Client: What chemical problem does this site pose? The target is a nucleotidyltransferase family protein from Lactobacillales, possibly just one domain of it.

Target: MDEEQLKTLLLANEPISRILTIIRDLKLSDAWLCAGTLRNFIWNYLSGKPAFDKETDIDVVFFDQTISYEKTLRIEKELQAAYPAYQWELKNQIYMHVHSPNTEPYHNSCDAIAKYPEKCTALAARINDKGKLELFLPYGLEDIVQFKVAPTPHFLADEERMRVYQQRLLKKHWQNKWPQLQFLKGD

Starting minibinder: MTAYEEYLEVFYNPDKSPNESMEMLEKVADEGTKEEFLKAYKIFSSYSEAVLGYFAKKIEKAYKKVMSQ

Modelled complex:
Amino acid sequence: MDEEQLKTLLLANEPISRILTIIRDLKLSDAWLCAGTLRNFIWNYLSGKPAFDKETDIDVVFFDQTISYEKTLRIEKELQAAYPAYQWELKNQIYMHVHSPNTEPYHNSCDAIAKYPEKCTALAARINDKGKLELFLPYGLEDIVQFKVAPTPHFLADEERMRVYQQRLLKKHWQNKWPQLQFLKGD
Amino acid sequence: MTAYEEYLEVFYNPDKSPNESMEMLEKVADEGTKEEFLKAYKIFSSYSEAVLGYFAKKIEKAYKKVMSQ
């Protein structure tokens, strides 16, 4: 699977195409479908399973210093009410850096995504201003298509972040769904 | 696992929300030591004022509960 094949698969999947359109129509600044939504899609597809899993979270991020936490929650509740088939999770990245130890404020959504715990989670998609599907793949697709789980450089660089990474993997139980996963320490 | 240890796992989890972190801070207020609560509270205070303002009543209630013991 390469980038063009992934774009084709995402656009051909009716739930994903609809979700991308909904996110575009929110008109939120720097908004992306990201993380587990795309990771799980790819791993399911490569495993011969239905690519879109109705039980997956729909991870939506944006970056806007002018939108309060209360407004973010209101928008999320409106999404959940309007599209109850999907498990929406909406996060403004201006406050999420505190969830990763010793992390400076992010500059935009892509900066935040590139600093997620795993390379396989650090990916995103959106419909851009020209109506085209745009991917953000700071670490490419090589690790994710090989079922490799490795920390991002940001997590690898700090012991407290690596402790979070390891505890996160223990709680996720990903090998129950994808037994071919290979867990790498990085370095 | 202590309530404080669970709080740290929730707070330092990019998949979790500020609301989930607030719920765990309340659990530390109920089940943890005063020292554990003050540590959790200091970490929680790293959020922006927009987030802290949203939870202000819950934070105040939890803080007063612990400090009255």

Consultant: The surface mixes aromatic and aliphatic side chains with charged ones, so a binder must bury greasy groups without stranding polar partners. All structures and binding effects here are computed, not measured. The starting design has no reliable predicted pose. Each new design is built on and compared with the template, the best design so far.

Client: What happens with Glu9 to Met in the binder's first helix, plus Tyr12 to Val in the following loop?

Consultant: The pair underperforms in silico. It removes a charge and an aromatic ring, but neither version docks convincingly, so contacts cannot explain the result.

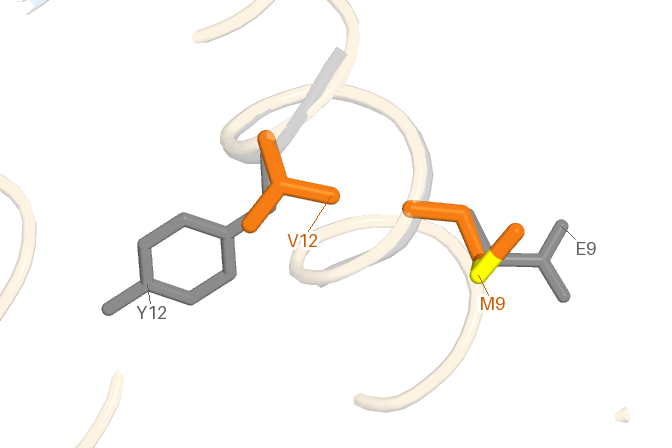
Glu9 to Met and Tyr12 to Val, with old side chains gray and new ones orange; target residues, blue in close-ups, are too distant to appear. Throughout, dashed lines are the polar contacts of just the one model drawn; a bond that most other predictions lack is treated as absent in the text.

Client: And Pro18 to Gln in the second helix, with Tyr47 to Gln in a loop?

Consultant: These replacements are predicted to impair binding. Two rings give way to flexible amides, and the binder still lacks a dependable placement.

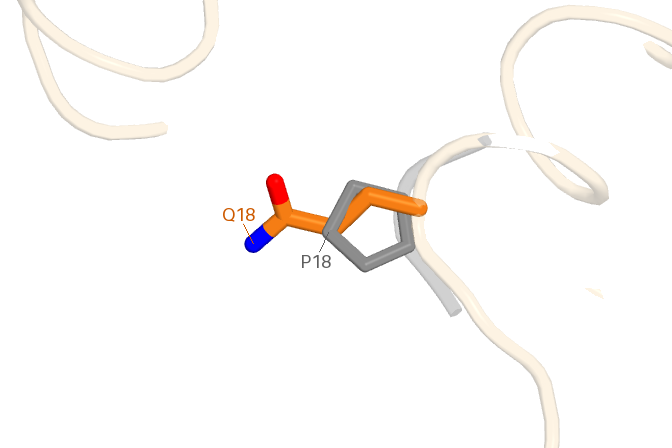
Pro18 to Gln, with no target residue near enough to draw.

Client: How about Asp15 to Asn, in the loop after the first helix?

Consultant: It underperforms in silico. The replacement keeps the shape and removes the charge, but there is no trustworthy pose in which to interpret that.

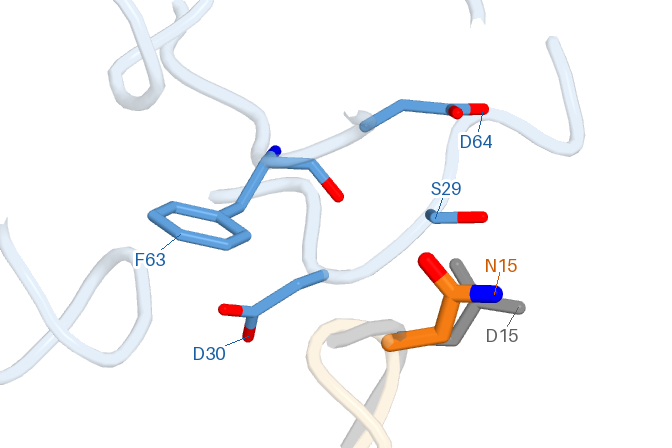
Asp15 to Asn, with the target's Ser29, Asp30, Phe63 and Asp64.

Client: In that same loop, what about Pro14 to Ser with Ser17 to Trp?

Consultant: Binding is predicted to be impaired. The loop trades proline's constraint for flexibility and gains a bulky ring, yet its position on the target stays uncertain.

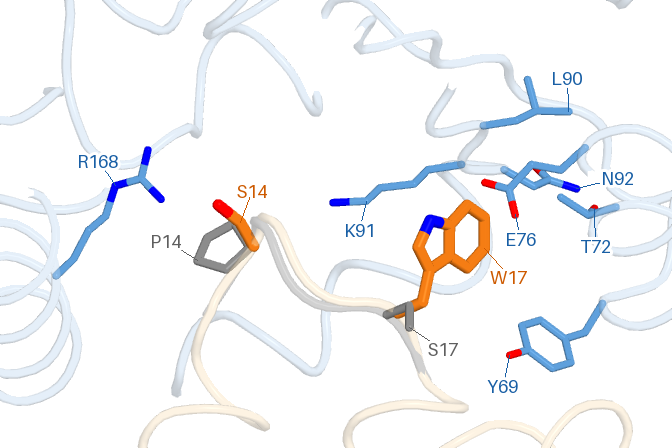
Pro14 to Ser and Ser17 to Trp, with target residues including Tyr69, Lys91 and Arg168.

Client: What does Tyr47 to Leu do?

Consultant: This design underperforms in silico. Leucine is hydrophobic but has neither ring nor hydroxyl. With no credible pose the cause is unclear, and the starting design remains the template.

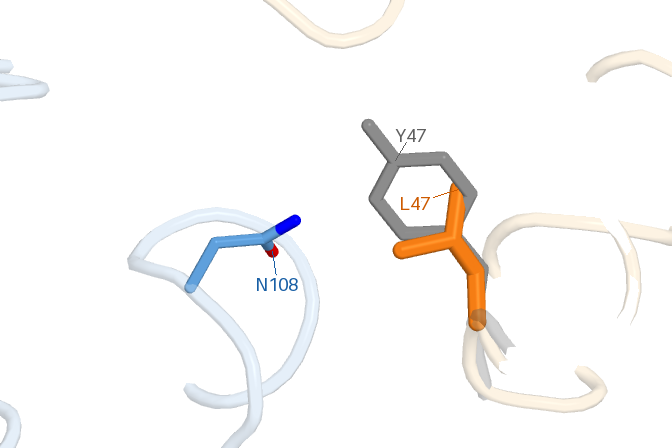
Tyr47 to Leu, with the target's Asn108.

Client: And Val51 to Ile, in the fourth helix?

Consultant: It is predicted to improve binding greatly. A well-defined pose appears, with Ile51 resting against the target's Tyr69 and Tyr95. Isoleucine is only a methylene larger than valine, and that extra reach plausibly completes a hydrophobic fit against those rings. This becomes the template.

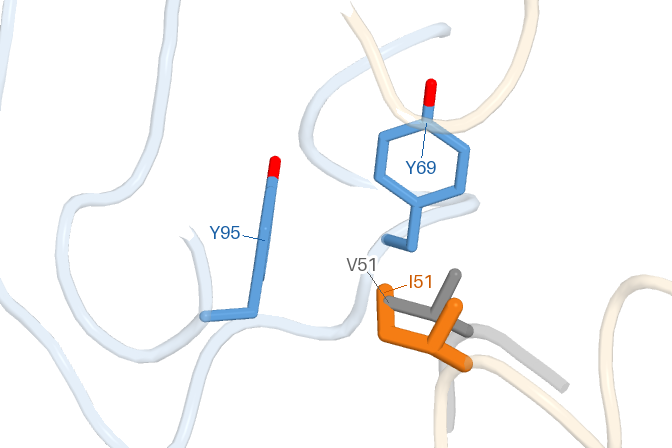
Val51 to Ile, with the target's Tyr69 and Tyr95.

Client: What about Pro14 to Ala?

Consultant: It underperforms by a wide margin in silico. Pro14 lay against the target's Pro117, and with alanine the pose is no longer reliable. The smaller side chain probably offers too little nonpolar surface, though lost loop rigidity could also matter.

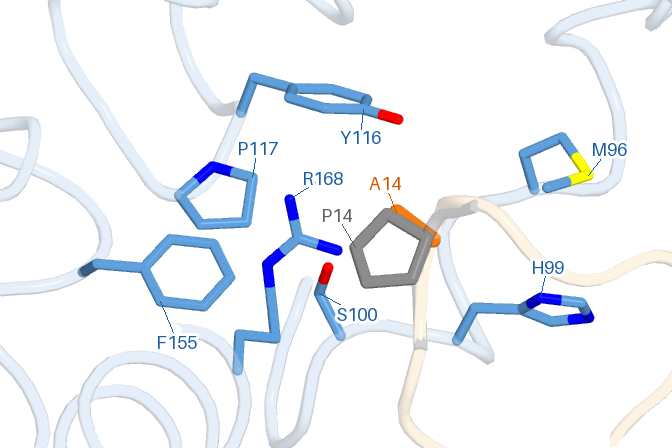
Pro14 to Ala, with target residues including Tyr116, Pro117 and Arg168.

Client: How does Glu9 to Asp fare with Ile51 to Tyr?

Consultant: Together they are predicted to impair binding severely. Glu9 touched and hydrogen-bonded to the target's Gln167, while Ile51 met Tyr69 and Tyr95. Now no clear pose survives. Aspartate may fall short, or tyrosine may crowd the target's rings; the pairing leaves that open.

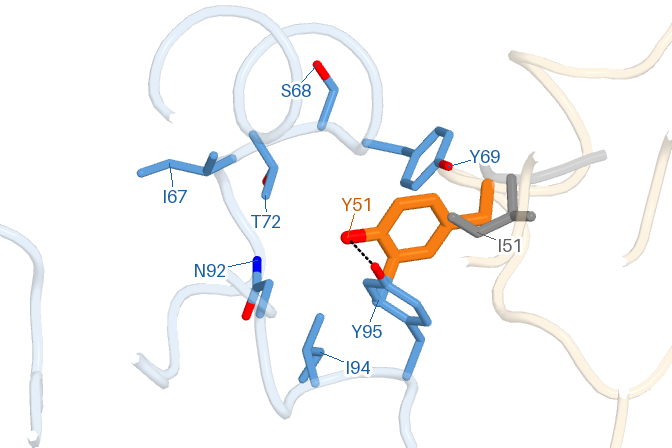
Ile51 to Tyr, with target residues including Tyr69 and Tyr95.

Client: And Phe11 to Arg in the first helix, with Asn13 to Tyr in the loop?

Consultant: The design underperforms heavily in silico, and its docking becomes uncertain. Phe11 covered the target's Val98. Asn13 hydrogen-bonded to the target's Arg168 and, through its backbone, to His99. A charge against valine or a bulky ring among those polar links could each be responsible.

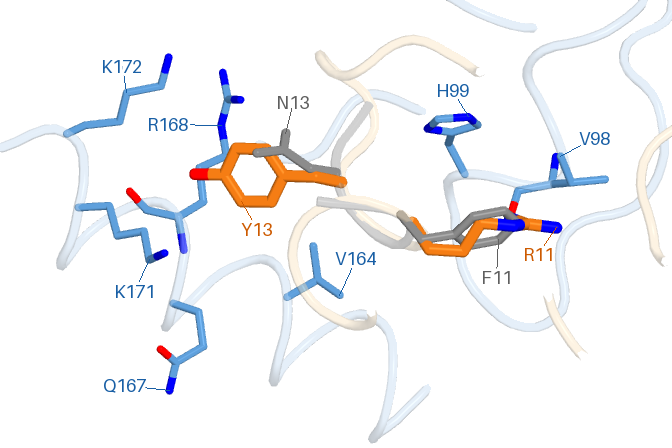
Phe11 to Arg and Asn13 to Tyr, with target residues including Val98, His99 and Arg168.

Client: What of Phe11 to Tyr with Pro18 to Val?

Consultant: They are predicted to impair binding sharply. The template had Phe11 on the target's Val98 and Pro18 against Tyr69 and Tyr95; this design finds no convincing pose. The added hydroxyl may be awkward to bury, or valine may fit the rings less well than proline.

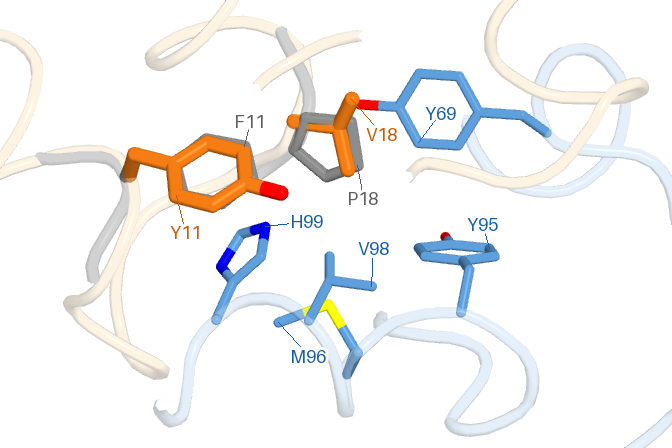
Phe11 to Tyr and Pro18 to Val, with target residues including Tyr69, Tyr95 and Val98.

Client: What about Ser21 to Val in the second helix, with Ala50 to Asp in the fourth?

Consultant: This pair outperforms the template in silico, and both replacements carry forward. Binder residue 21 only grazes the target's His99, before and after. Ala50 had no consistent contact, whereas Asp50 sits against the target's Ser68 and hydrogen-bonds to the Tyr69 backbone. A carboxylate suits an exposed backbone amide, though neither replacement is tested alone. Elsewhere, the binder's Glu9 stops leaning on Gln167.

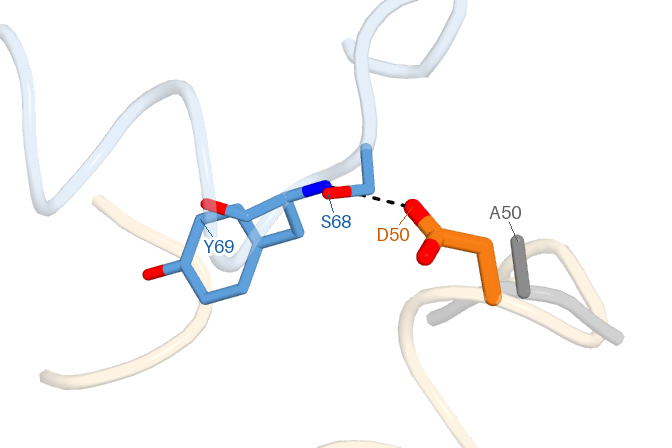
Ala50 to Asp, with the target's Ser68 and Tyr69.

Client: And Phe11 to Tyr, this time with Phe55 to Tyr in the fourth helix?

Consultant: These are predicted to impair binding greatly. The pose shifts: binder residue 11 leaves the target's Val98 and hydrogen-bonds to His107, while residue 55 leaves Tyr69 and finds no lasting partner. The binder's Pro18 also loses Tyr95, and its Asn19 loses a backbone hydrogen bond to Tyr69. Either hydroxyl may disturb a nonpolar contact.

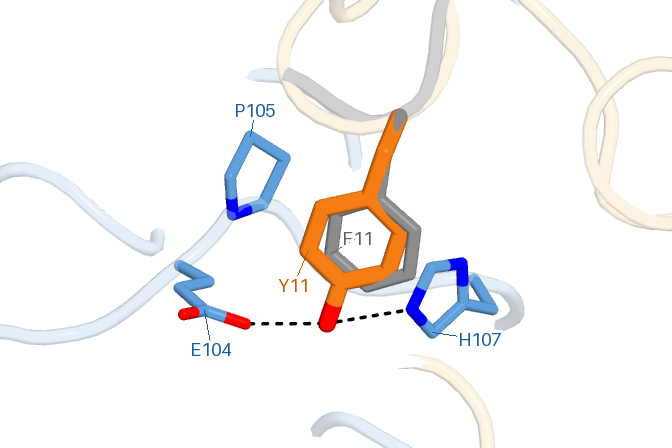
Phe11 to Tyr, with the target's Glu104, Pro105 and His107.

Client: What does Glu9 to Val do?

Consultant: Predicted binding is essentially unchanged, so the template keeps glutamate. Glu9 forms a salt bridge with the target's Lys171, whereas Val9 rests on Gln167. Exposed salt bridges compete with water, which may be why a small packing contact serves about as well.

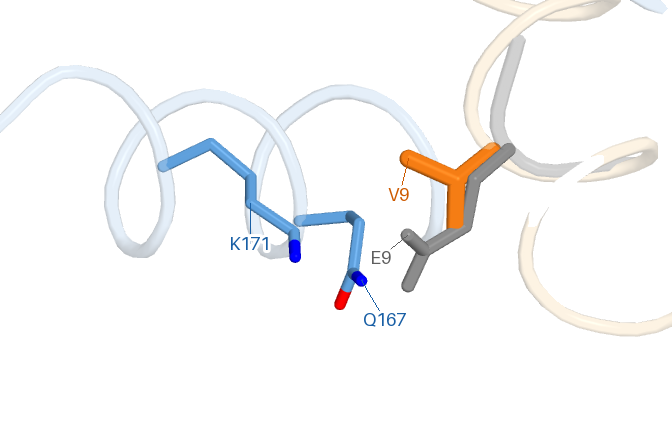
Glu9 to Val, with the target's Gln167 and Lys171.

Client: How about Tyr12 to Thr with Pro18 to Ser?

Consultant: The design underperforms markedly in silico. Tyr12 lay on the target's Pro101, while Thr12 touches Val164 instead. Ser18 keeps the target's Tyr69 but loses Tyr95. The binder's Asn13 and Lys16 also lose backbone hydrogen bonds to His99, suggesting that these small polar side chains together hold the loop less securely.

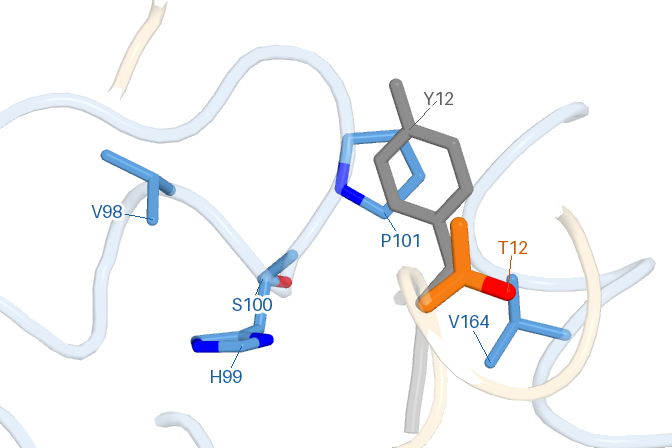
Tyr12 to Thr, with target residues including His99, Pro101 and Val164.

Client: And Tyr12 to Asn by itself?

Consultant: It is predicted to impair binding severely. The contact with the target's Pro101 goes, along with any dependable pose. Aromatic faces stack well on proline rings, and a small amide probably cannot supply that surface.

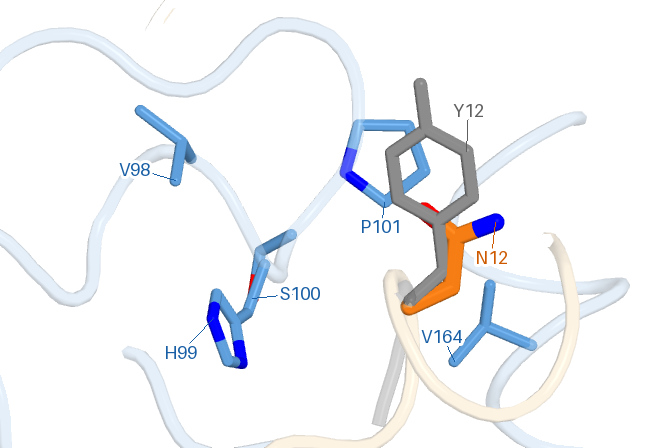
Tyr12 to Asn, with target residues including His99 and Pro101.

Client: What happens with Pro14 to Met?

Consultant: It outperforms the template in silico and takes its place. Proline touched the target's Pro117; methionine keeps that contact and extends to Tyr116, Thr121 and Arg168. The binder's Tyr12 also picks up Val164. A long, flexible, nonpolar chain seems to fill space that proline left open. Set beside the alanine result, this suggests that filling the space matters more than rigidity.

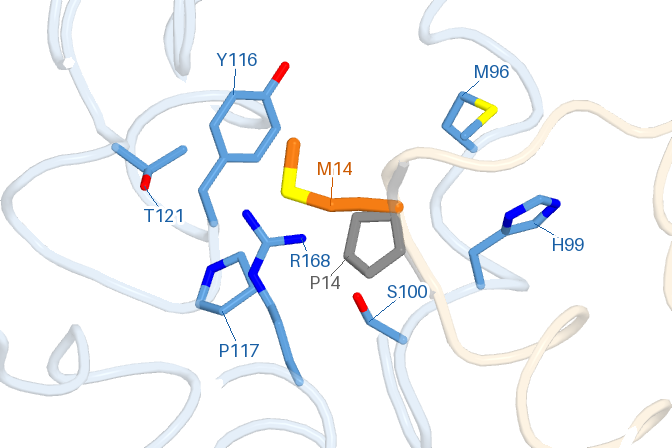
Pro14 to Met, with target residues including Tyr116, Pro117, Thr121 and Arg168.

Client: What about Phe55 to Glu?

Consultant: Binding is predicted to be greatly impaired. Phe55 rested against the target's Tyr69, and with glutamate the binder has no settled pose. A carboxylate is costly to strip of water and is probably a poor substitute for ring-to-ring packing.

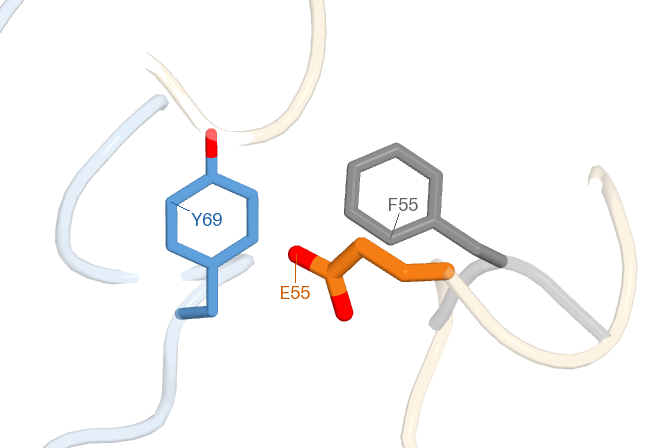
Phe55 to Glu, with the target's Tyr69.

Client: And Tyr12 to Lys?

Consultant: It underperforms by a large margin in silico. Tyr12 spanned the target's His99, Pro101 and Val164, and lysine leaves the docking uncertain. As with asparagine, the missing aromatic face is a likely cause; length alone does not appear to replace it.

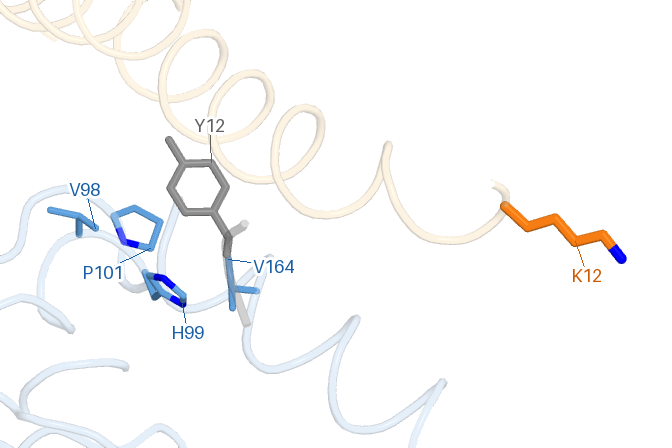
Tyr12 to Lys, with the target's Val98, His99, Pro101 and Val164.

Client: Which design comes out best overall?

Consultant: The one combining Val51 to Ile, Ser21 to Val, Ala50 to Asp and Pro14 to Met. It far outperforms the start in silico, with a confidently predicted interface.

Final design: MTAYEEYLEVFYNMDKSPNEVMEMLEKVADEGTKEEFLKAYKIFSSYSEDILGYFAKKIEKAYKKVMSQ

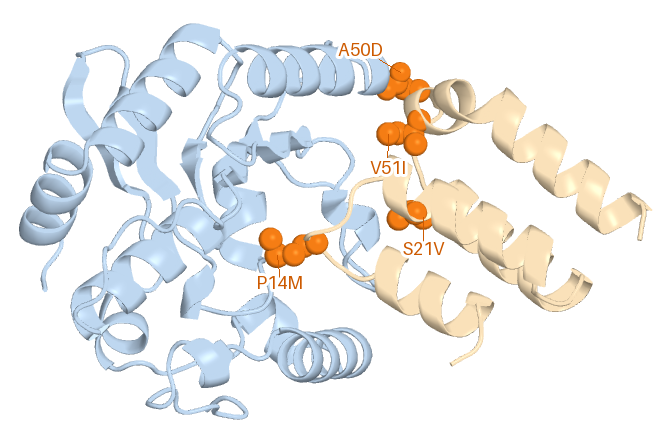
The final complex, with the target pale blue, the binder pale orange and side chains that differ from the start as orange spheres.

Client: So what does this target want from a binder?

Consultant: The predictions favor closely fitted nonpolar side chains in two regions. Around the target's Tyr69 and Tyr95, they favor the binder's Ile51, with Pro18, Tyr54 and Phe55 alongside and Asp50 reaching the Tyr69 backbone. Around the target's Val98, Pro101 and Pro117, they favor Phe11, an aromatic ring at binder position 12 and a long hydrophobic chain at 14.

Polar links complete the modelled interface. The target's His99 hydrogen-bonds to the binder's Tyr47 and to the backbones of Phe11, Asn13 and Lys16, while the binder's Asp15 forms salt bridges with Arg168 and Lys172. Binder position 9 accepts either glutamate or valine.

The predictions argue against shrinking residue 14, putting asparagine or lysine at 12, or placing an acid at 55. Tyrosine at 11, 51 or 55 and replacements of Pro18 also look unfavorable, though those appear only in combination with other changes.